Substitutions in a nanobody against a MoaD/ThiS family protein

The site on this target, a MoaD/ThiS family protein from Pseudomonadota, posed a problem of mixed chemistry. Nonpolar side chains lay close to glutamates, so a binder had to cover greasy surface while accommodating charged groups that are costly to strip of water. All structures and effects on binding described here were computed by modelling the complex, and none was measured.

Target sequence: MAHIELPSQLSSLVPAQTCFEITASNLKEVFEQIDEIAPMVRSQIFDSTGAIRQFVGLFLDEHQIHEIGHGMQPVRENSRVVIMMAVAGG

Starting nanobody: EVQLQASGGGLVQAGGSLRLSCAASGRTFSILAMAWFRQAPGKEREFVTAIKWSDGSTSYTDSVKGRFTISRDNAKNTVYLEMNSLKPEDTAVYYCATVTVLFRGWEGDEELYNYWGQGTQVTVSS

This is the structural model for those sequences.
Amino acid sequence: MAHIELPSQLSSLVPAQTCFEITASNLKEVFEQIDEIAPMVRSQIFDSTGAIRQFVGLFLDEHQIHEIGHGMQPVRENSRVVIMMAVAGG
Amino acid sequence: EVQLQASGGGLVQAGGSLRLSCAASGRTFSILAMAWFRQAPGKEREFVTAIKWSDGSTSYTDSVKGRFTISRDNAKNTVYLEMNSLKPEDTAVYYCATVTVLFRGWEGDEELYNYWGQGTQVTVSS
């Protein structure tokens, strides 16, 4: 299973915890699975053009993803997908 | 998407047995657990039992422990509910459901199940 970690700023948009597990083969499937249970999360991470929002970091394992594109980045058994949001001063 | 087809319900005398099946199709690779819920007329739907896909661990509501057994067949993407020593209070529509996103405390929290089958009626006569 892949482990997903959302920033605490998004806790009101998920039905339970901001850390959870899914099965997926790529990042496209990760966000499709998240859509099924927490549909408002996607718009907090991506803008209307599909670009990652300015204060959001998306990480797959040890690597930052700067552009998701079509989401074909491979996700493996025990992969970690981490979303971080900068704590803005205002 | 995951589609679920529940079957095996029927009419049985108290003390009898039934076996329910729930077959999954579609994106079955995404299934992390499956469960049975039931709803009696005029009552809220309640958790009965669940099985976790990764390790086969099971949980049961107290009223069915020792009488009901959940099992799975990985090759067929199917779970079974063997119901023994049936009582009139077991009369309900039985629904199977899946989780494809695994949170802590998922077992009895129906809001965390994202795919549901059509129910199958179980009627236990006295």
């Amino acid at each position: 299973m892949a482990h997903i970690e959302l920033p605490s700023q998004l806790s009101s948009l998920v039905p339970a915890q901001t850390c959870f597990e899914i099965t997926a083969s790529n990042l496209k499937e990760v966000f499709e699975q998240i859509d099924e249970i927490a549909p408002m999360v996607r718009s907090q991470i991506f803008d209307s053009t599909g670009a990652i929002r300015q204060f959001v970091g998306l990480f797959l394992d040890e690597h930052q993803i700067h552009e998701i594109g079509h989401g074909m980045q491979p996700v493996r058994e025990n992969s970690r997908v981490v979303i971080m949001m900068a704590v803005a001063g205002g | 998407e995951v589609q679920l087809q529940a079957s095996g319900g029927g009419l049985v005398q108290a003390g009898g047995s039934l076996r329910l099946s729930c077959a999954a199709s579609g994106r079955t690779f995404s299934i992390l657990a499956m469960a049975w819920f039931r709803q009696a007329p005029g009552k809220e739907r309640e958790f009965v039992t669940a099985i976790k896909w990764s390790d086969g661990s099971t949980s049961y509501t107290d009223s069915v422990k020792g009488r009901f057994t959940i099992s799975r067949d990985n090759a067929k993407n199917t779970v079974y509910l063997e119901m023994n020593s049936l009582k009139p209070e077991d009369t309900a529509v039985y629904y199977c459901a899946t989780v494809t996103v695994l949170f802590r405390g998922w077992e009895g929290d129906e809001e965390l199940y994202n795919y549901w089958g059509q129910g199958t009626q179980v009627t236990v006569s006295s």

Residues are numbered sequentially along each chain, without an antibody numbering scheme. The site spanned a loop (Val14 to Gln17), a strand (Cys19 to Ile22) and a helical face (Glu29 to Ile37), together with Met1 and Thr23. The starting nanobody met it with CDR3 and CDR1 and served as the first reference. Each trial was made from the reference, the best design so far, and compared with it.

Trial 1. With L32H in CDR1 and T100V in CDR3, the modelled interface deteriorated. The binder's Leu32 had rested against target Met1 and Ile22. Histidine kept that packing, reached Thr23, and formed hydrogen bonds to the Thr23 backbone and Gln33. At position 100, valine lay against target Glu36 and Ile37 but lacked the hydroxyl for threonine's hydrogen bond to Glu36. Binder Leu112 also left target Pro15. Putting a nonpolar group beside a carboxylate may have been costly, but the two substitutions could not be judged separately.

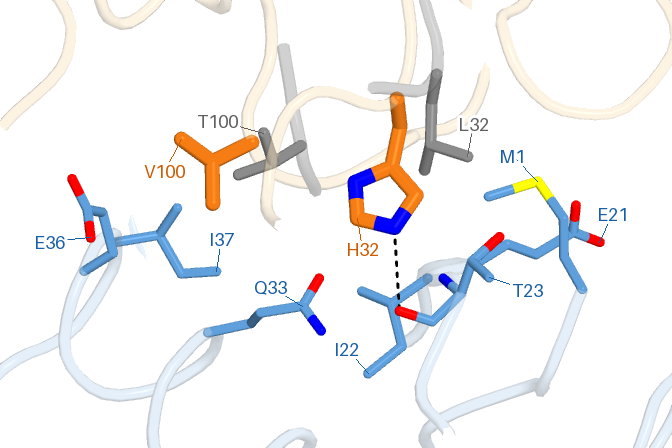
L32H and T100V near target Met1, Ile22, Thr23, Gln33, Glu36 and Ile37, with old side chains in gray, new ones in orange and target residues in blue. Throughout, dashed lines are the polar contacts of just the one model drawn; some don't hold up in repeat predictions, and the text doesn't count them.

Trial 2. The pair F29L (CDR1) and T100N (CDR3) came out far behind in the prediction. Binder Phe29 had leaned on target Glu29, whereas leucine only grazed Thr23. Asparagine, although polar, did not reproduce the hydrogen bond from Thr100 to target Glu36. The binder also lost the salt bridge from Arg27 to Glu32 and the packing of Leu102 on Glu21 and Tyr115 on Glu36. This suggested a general loosening, for which either substitution could have been responsible.

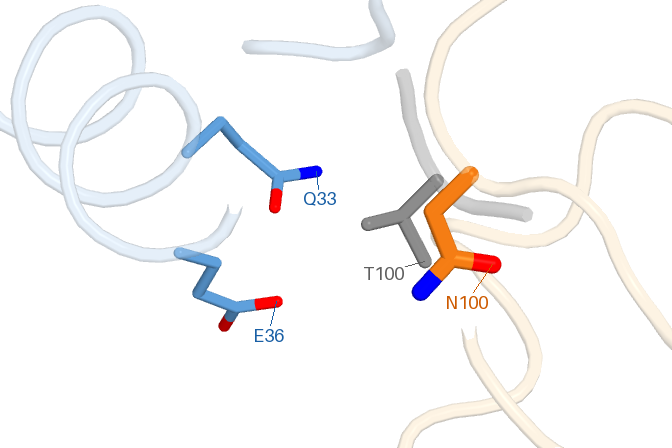
T100N beside target Gln33 and Glu36.

Trial 3. E111R in CDR3 made the modelled interaction stronger. The binder's glutamate had had no lasting contact with the target. Arginine donated a hydrogen bond to the backbone of target Pro15, and neighbouring binder Leu112 gained packing on Ala16. A long hydrogen-bond donor suits an exposed loop carbonyl, and reversing the charge probably also helped near an acidic surface. This design became the reference.

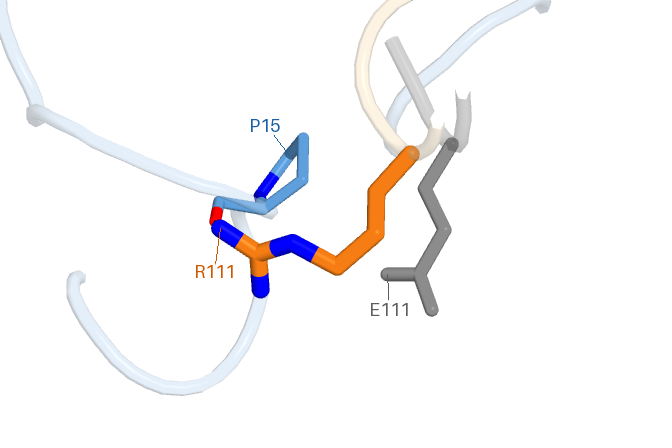
E111R beside target Pro15.

Trial 4. L102S in CDR3 ranked far worse. Binder Leu102 had packed against target Met1 and Glu21 while its backbone hydrogen-bonded to that of Glu21, on the target strand. With serine, the model could not place the nanobody reliably, so there were no new contacts to compare. A short polar side chain would cover little of this surface, which may have contributed.

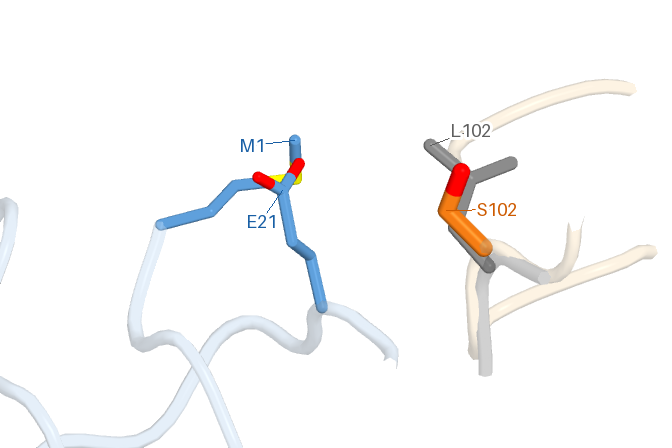
L102S with target Met1 and Glu21.

Trial 5. The modelled interface deteriorated with S30G in CDR1. Serine and glycine alike only brushed target Gln33, so local contacts did not explain the result. The salt bridge between binder Arg27 and target Glu32 disappeared, and glycine may have made the loop more flexible.

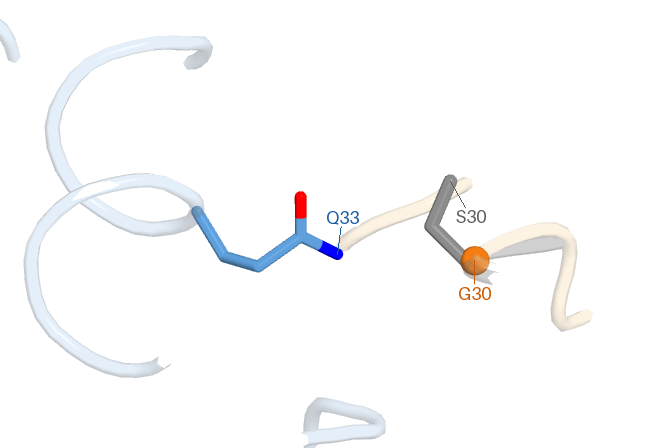
S30G near target Gln33.

Trial 6. N114Q in CDR3 came out ahead in the prediction. The binder's asparagine had only skimmed Glu36 and Ile37 on the target helix. Glutamine, longer by one methylene, packed against Ile37, and that extra reach was the likely benefit. The gain came even though binder Phe103 left Ile37 and Arg27 lost its salt bridge to Glu32, which suggested that this bridge was dispensable. The new reference carried E111R and N114Q.

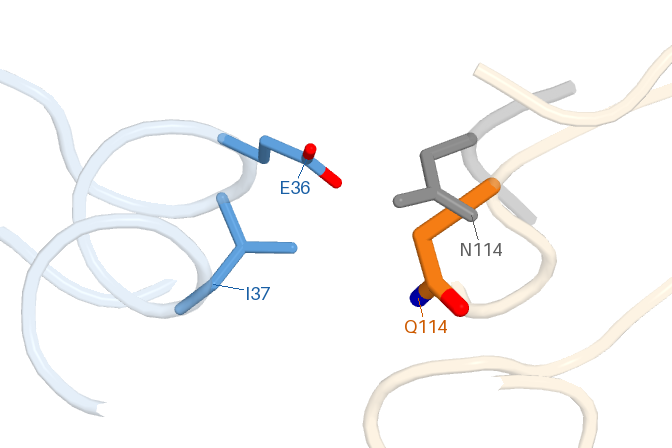
N114Q beside target Glu36 and Ile37.

Trial 7. After V101Y in CDR3, the modelled interaction was much weaker. Binder Val101 had nestled among target Phe20, Ile22 and Ile37, a nonpolar patch where strand meets helix. The tyrosine variant gave no dependable binding arrangement. The space probably fitted a compact branched side chain and had no room for a phenol ring.

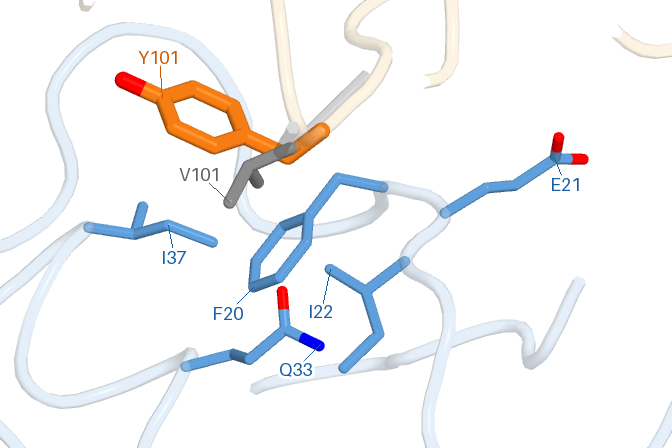
V101Y among target Phe20, Ile22, Gln33 and Ile37.

Trial 8. L102K in CDR3 left the ranking essentially unchanged. Lysine preserved leucine's packing on target Met1 and Glu21 and the backbone hydrogen bond, and it added a salt bridge to Glu21. Binder Leu112, meanwhile, lost contact with target Ala16. Lysine's methylene chain apparently stood in for leucine in a way serine could not, while the new charge pair brought no net predicted gain. The reference kept leucine.

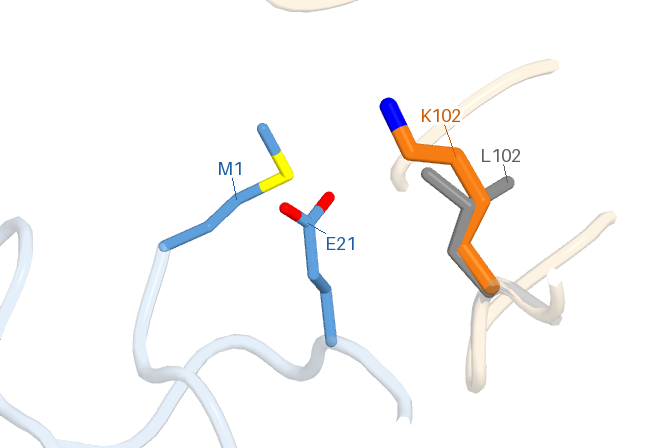
L102K with target Met1 and Glu21.

Trial 9. With L32F in CDR1, the design came out level in the prediction. Phenylalanine retained leucine's contact with target Met1 but not with Ile22. Elsewhere, binder Arg27 and Phe29 engaged target Glu32 and Glu29, the backbone of binder Glu1 hydrogen-bonded to target Glu36, and Leu112 slipped off Ala16. The position seemed to tolerate a larger nonpolar group without benefiting from it, and the substitution was not kept.

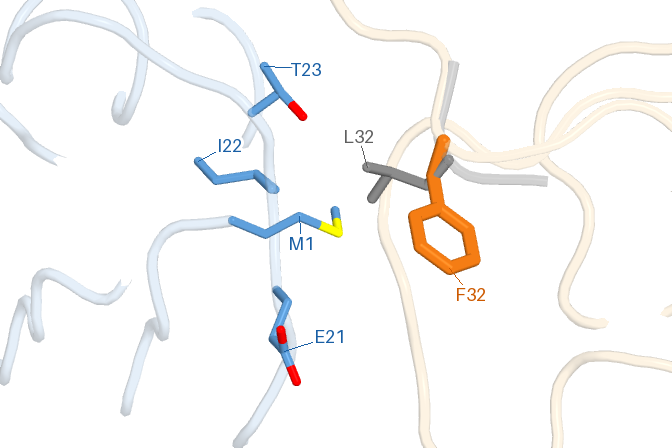
L32F near target Met1, Glu21, Ile22 and Thr23.

Trial 10. S54K in CDR2 made no appreciable difference to the modelled interface. Serine had hardly reached target Met1, while lysine formed a salt bridge to target Glu77, outside the main site. An ion pair at the rim competes with water and restrains a flexible side chain, which may be why it added so little. The reference stayed as it was.

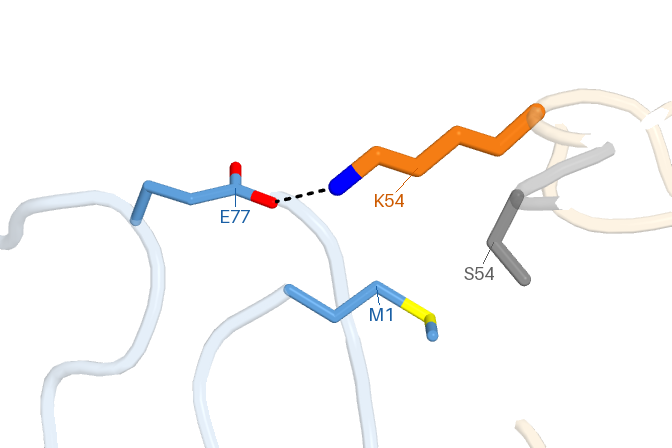
S54K with target Met1 and Glu77.

Trial 11. L32Q in CDR1 together with L102N in CDR3 ranked worse. Binder Gln32 still lay against target Met1 and Ile22 and added a hydrogen bond to the Glu21 backbone. Asn102 held on to Glu21 through both backbone and packing but no longer covered Met1. Binder Glu1 and Phe103 gained contacts with target Glu36 and Val14 respectively, and Leu112 left Ala16. Exchanging leucines for amides plausibly gave up more nonpolar burial than the hydrogen bonds repaid, though neither substitution was tested alone.

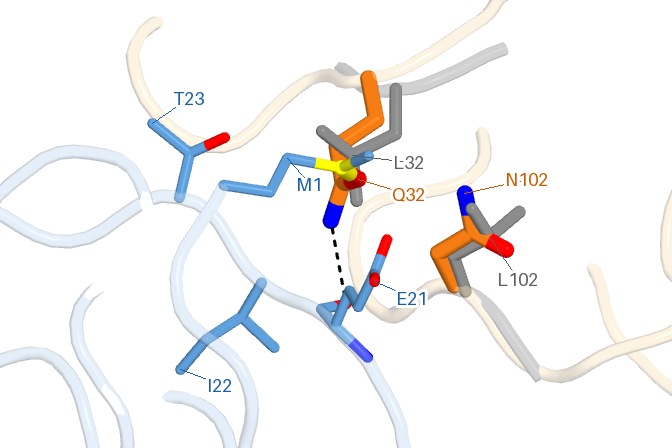
L32Q and L102N near target Met1, Glu21, Ile22 and Thr23.

Trial 12. The modelled interaction got weaker with L102G and G105N, both in CDR3. Binder Gly102 kept the backbone hydrogen bond to target Glu21 but had no side chain to lay against Met1 or Glu21. Position 105 made no persistent contact as either residue. Binder Arg27, Phe29 and Phe103 picked up target Glu32, Glu29 and Val14, while Leu112 lost Ala16. The result fitted a need for side-chain length at 102, although G105N could also have altered the loop. The contacts did not explain why this variant fared less badly than the serine one.

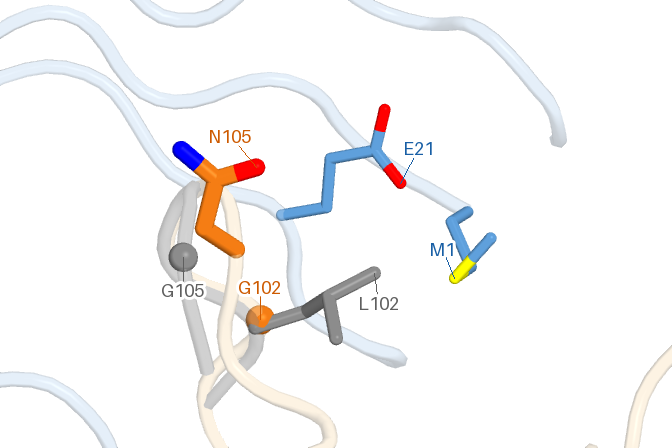
L102G and G105N, shown with target Met1 and Glu21.

Trial 13. L112S in CDR3 put the design far behind in the prediction. Binder Leu112 had packed on target Ala16, and serine made no stable contact. Binder Arg104 also lost its backbone hydrogen bond to target Gln17, and Gln114 came off Ile37, losses that added contacts from binder Glu1, Arg27 and Phe29 did not offset. Because the Ala16 contact had vanished without penalty in trials 8 and 9, the leucine probably mattered more broadly, perhaps by supporting the shape of CDR3.

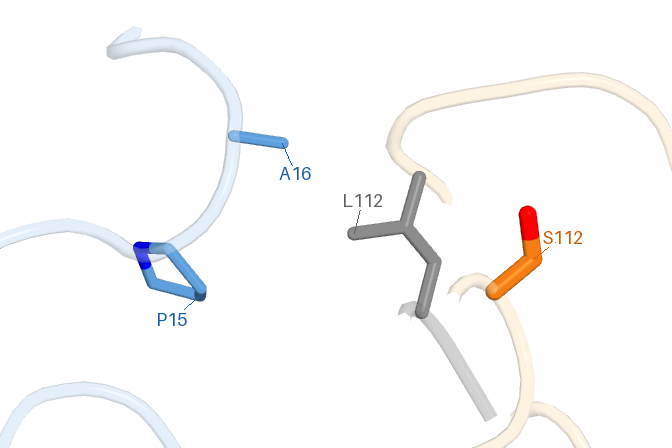
L112S beside target Pro15 and Ala16.

Trial 14. With S30K in CDR1 and L102K in CDR3, the modelled interface improved. Binder Ser30 had only grazed target Thr23 and Gln33, whereas lysine lay along Gln33 and formed a salt bridge to Glu36. Lys102 again kept leucine's contacts and paired with target Glu21. Since L102K alone had been neutral on the same reference, the gain pointed to S30K, at least in this combination. Its length and positive charge appeared well matched to the acidic helix. Both substitutions entered the reference.

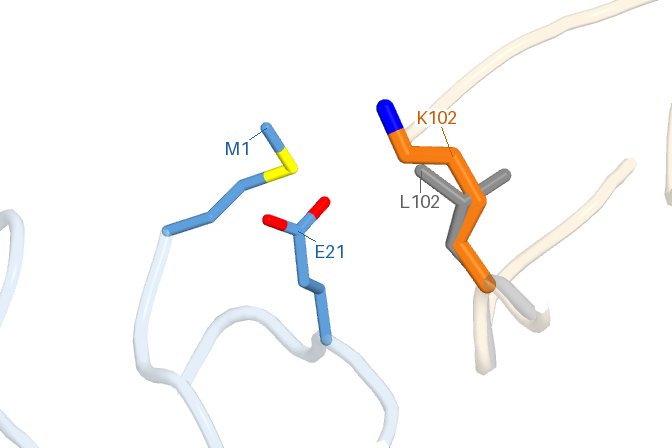
L102K, one of this trial's two substitutions, with target Met1 and Glu21.

Trial 15. S54K in CDR2, now made on the updated reference, ranked about the same as that design. A marginal contact with target Met1 was again replaced by a salt bridge to Glu77. The repeat supported the view that this peripheral pair contributed little, and serine was retained.

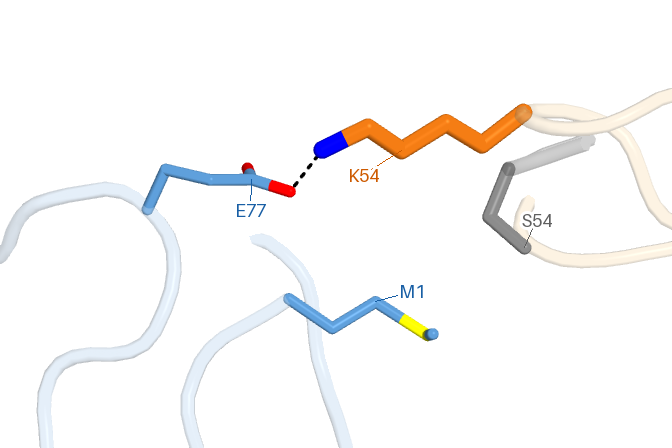
S54K near target Met1 and Glu77.

Trial 16. The modelled interface deteriorated sharply with V101W in CDR3. Valine's packing on target Phe20, Ile22 and Ile37 gave way to a complex that could not be modelled with confidence. Tryptophan is strongly hydrophobic, so this result and the tyrosine one together suggested that size and shape limited the position.

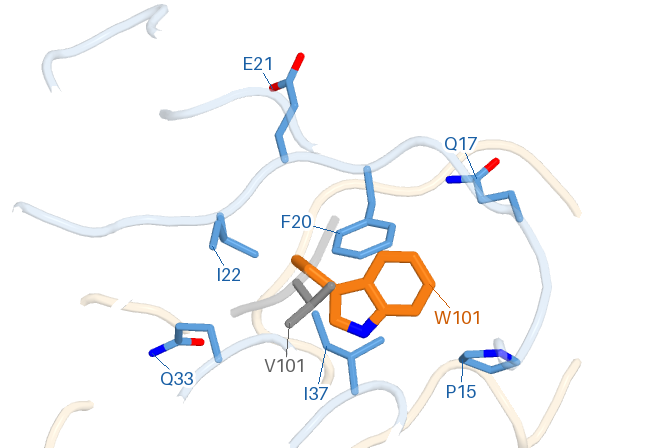
V101W among target Phe20, Ile22, Gln33 and Ile37.

The best design overall was that of trial 14, carrying S30K, L102K, E111R and N114Q. It ranked far better than the starting nanobody, and its interface was predicted with confidence.

Final nanobody: EVQLQASGGGLVQAGGSLRLSCAASGRTFKILAMAWFRQAPGKEREFVTAIKWSDGSTSYTDSVKGRFTISRDNAKNTVYLEMNSLKPEDTAVYYCATVTVKFRGWEGDERLYQYWGQGTQVTVSS

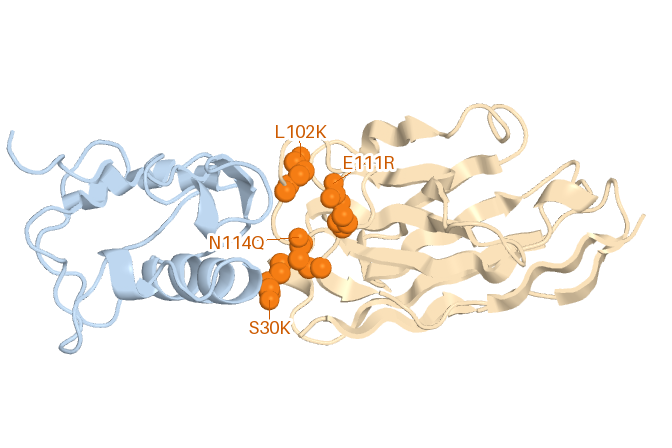
The whole final complex, with the target in pale blue, the binder in pale orange and the side chains that differ from the start as orange spheres.

For this target, the predictions favored an interface centred on CDR3. It had a compact nonpolar residue at binder position 101 against target Phe20, Ile22 and Ile37. At 102, leucine or lysine covered Met1 and Glu21 while the backbone bonded to the strand. Binder Phe103 and Arg104, never varied, engaged the target loop, with Leu112 resting on Ala16. Around this centre, the predictions favored a nonpolar residue at 32 over target Met1, glutamine at 114 reaching Ile37, and lysine at 30 pairing with Glu36, to which binder Tyr115 also hydrogen-bonded. Arginine was preferred to glutamate at 111, although its bond to Pro15 was not a feature of the final model.

The predictions disfavored large aromatic rings at 101, serine at 102 or 112, and glycine at 30. Designs that replaced Thr100, put a polar residue at 32 or otherwise shortened 102 also fell behind, though always with a second substitution present. Salt bridges to target Glu21 or Glu77 alone brought no predicted gain, so added charge pairs were no guarantee of a better design.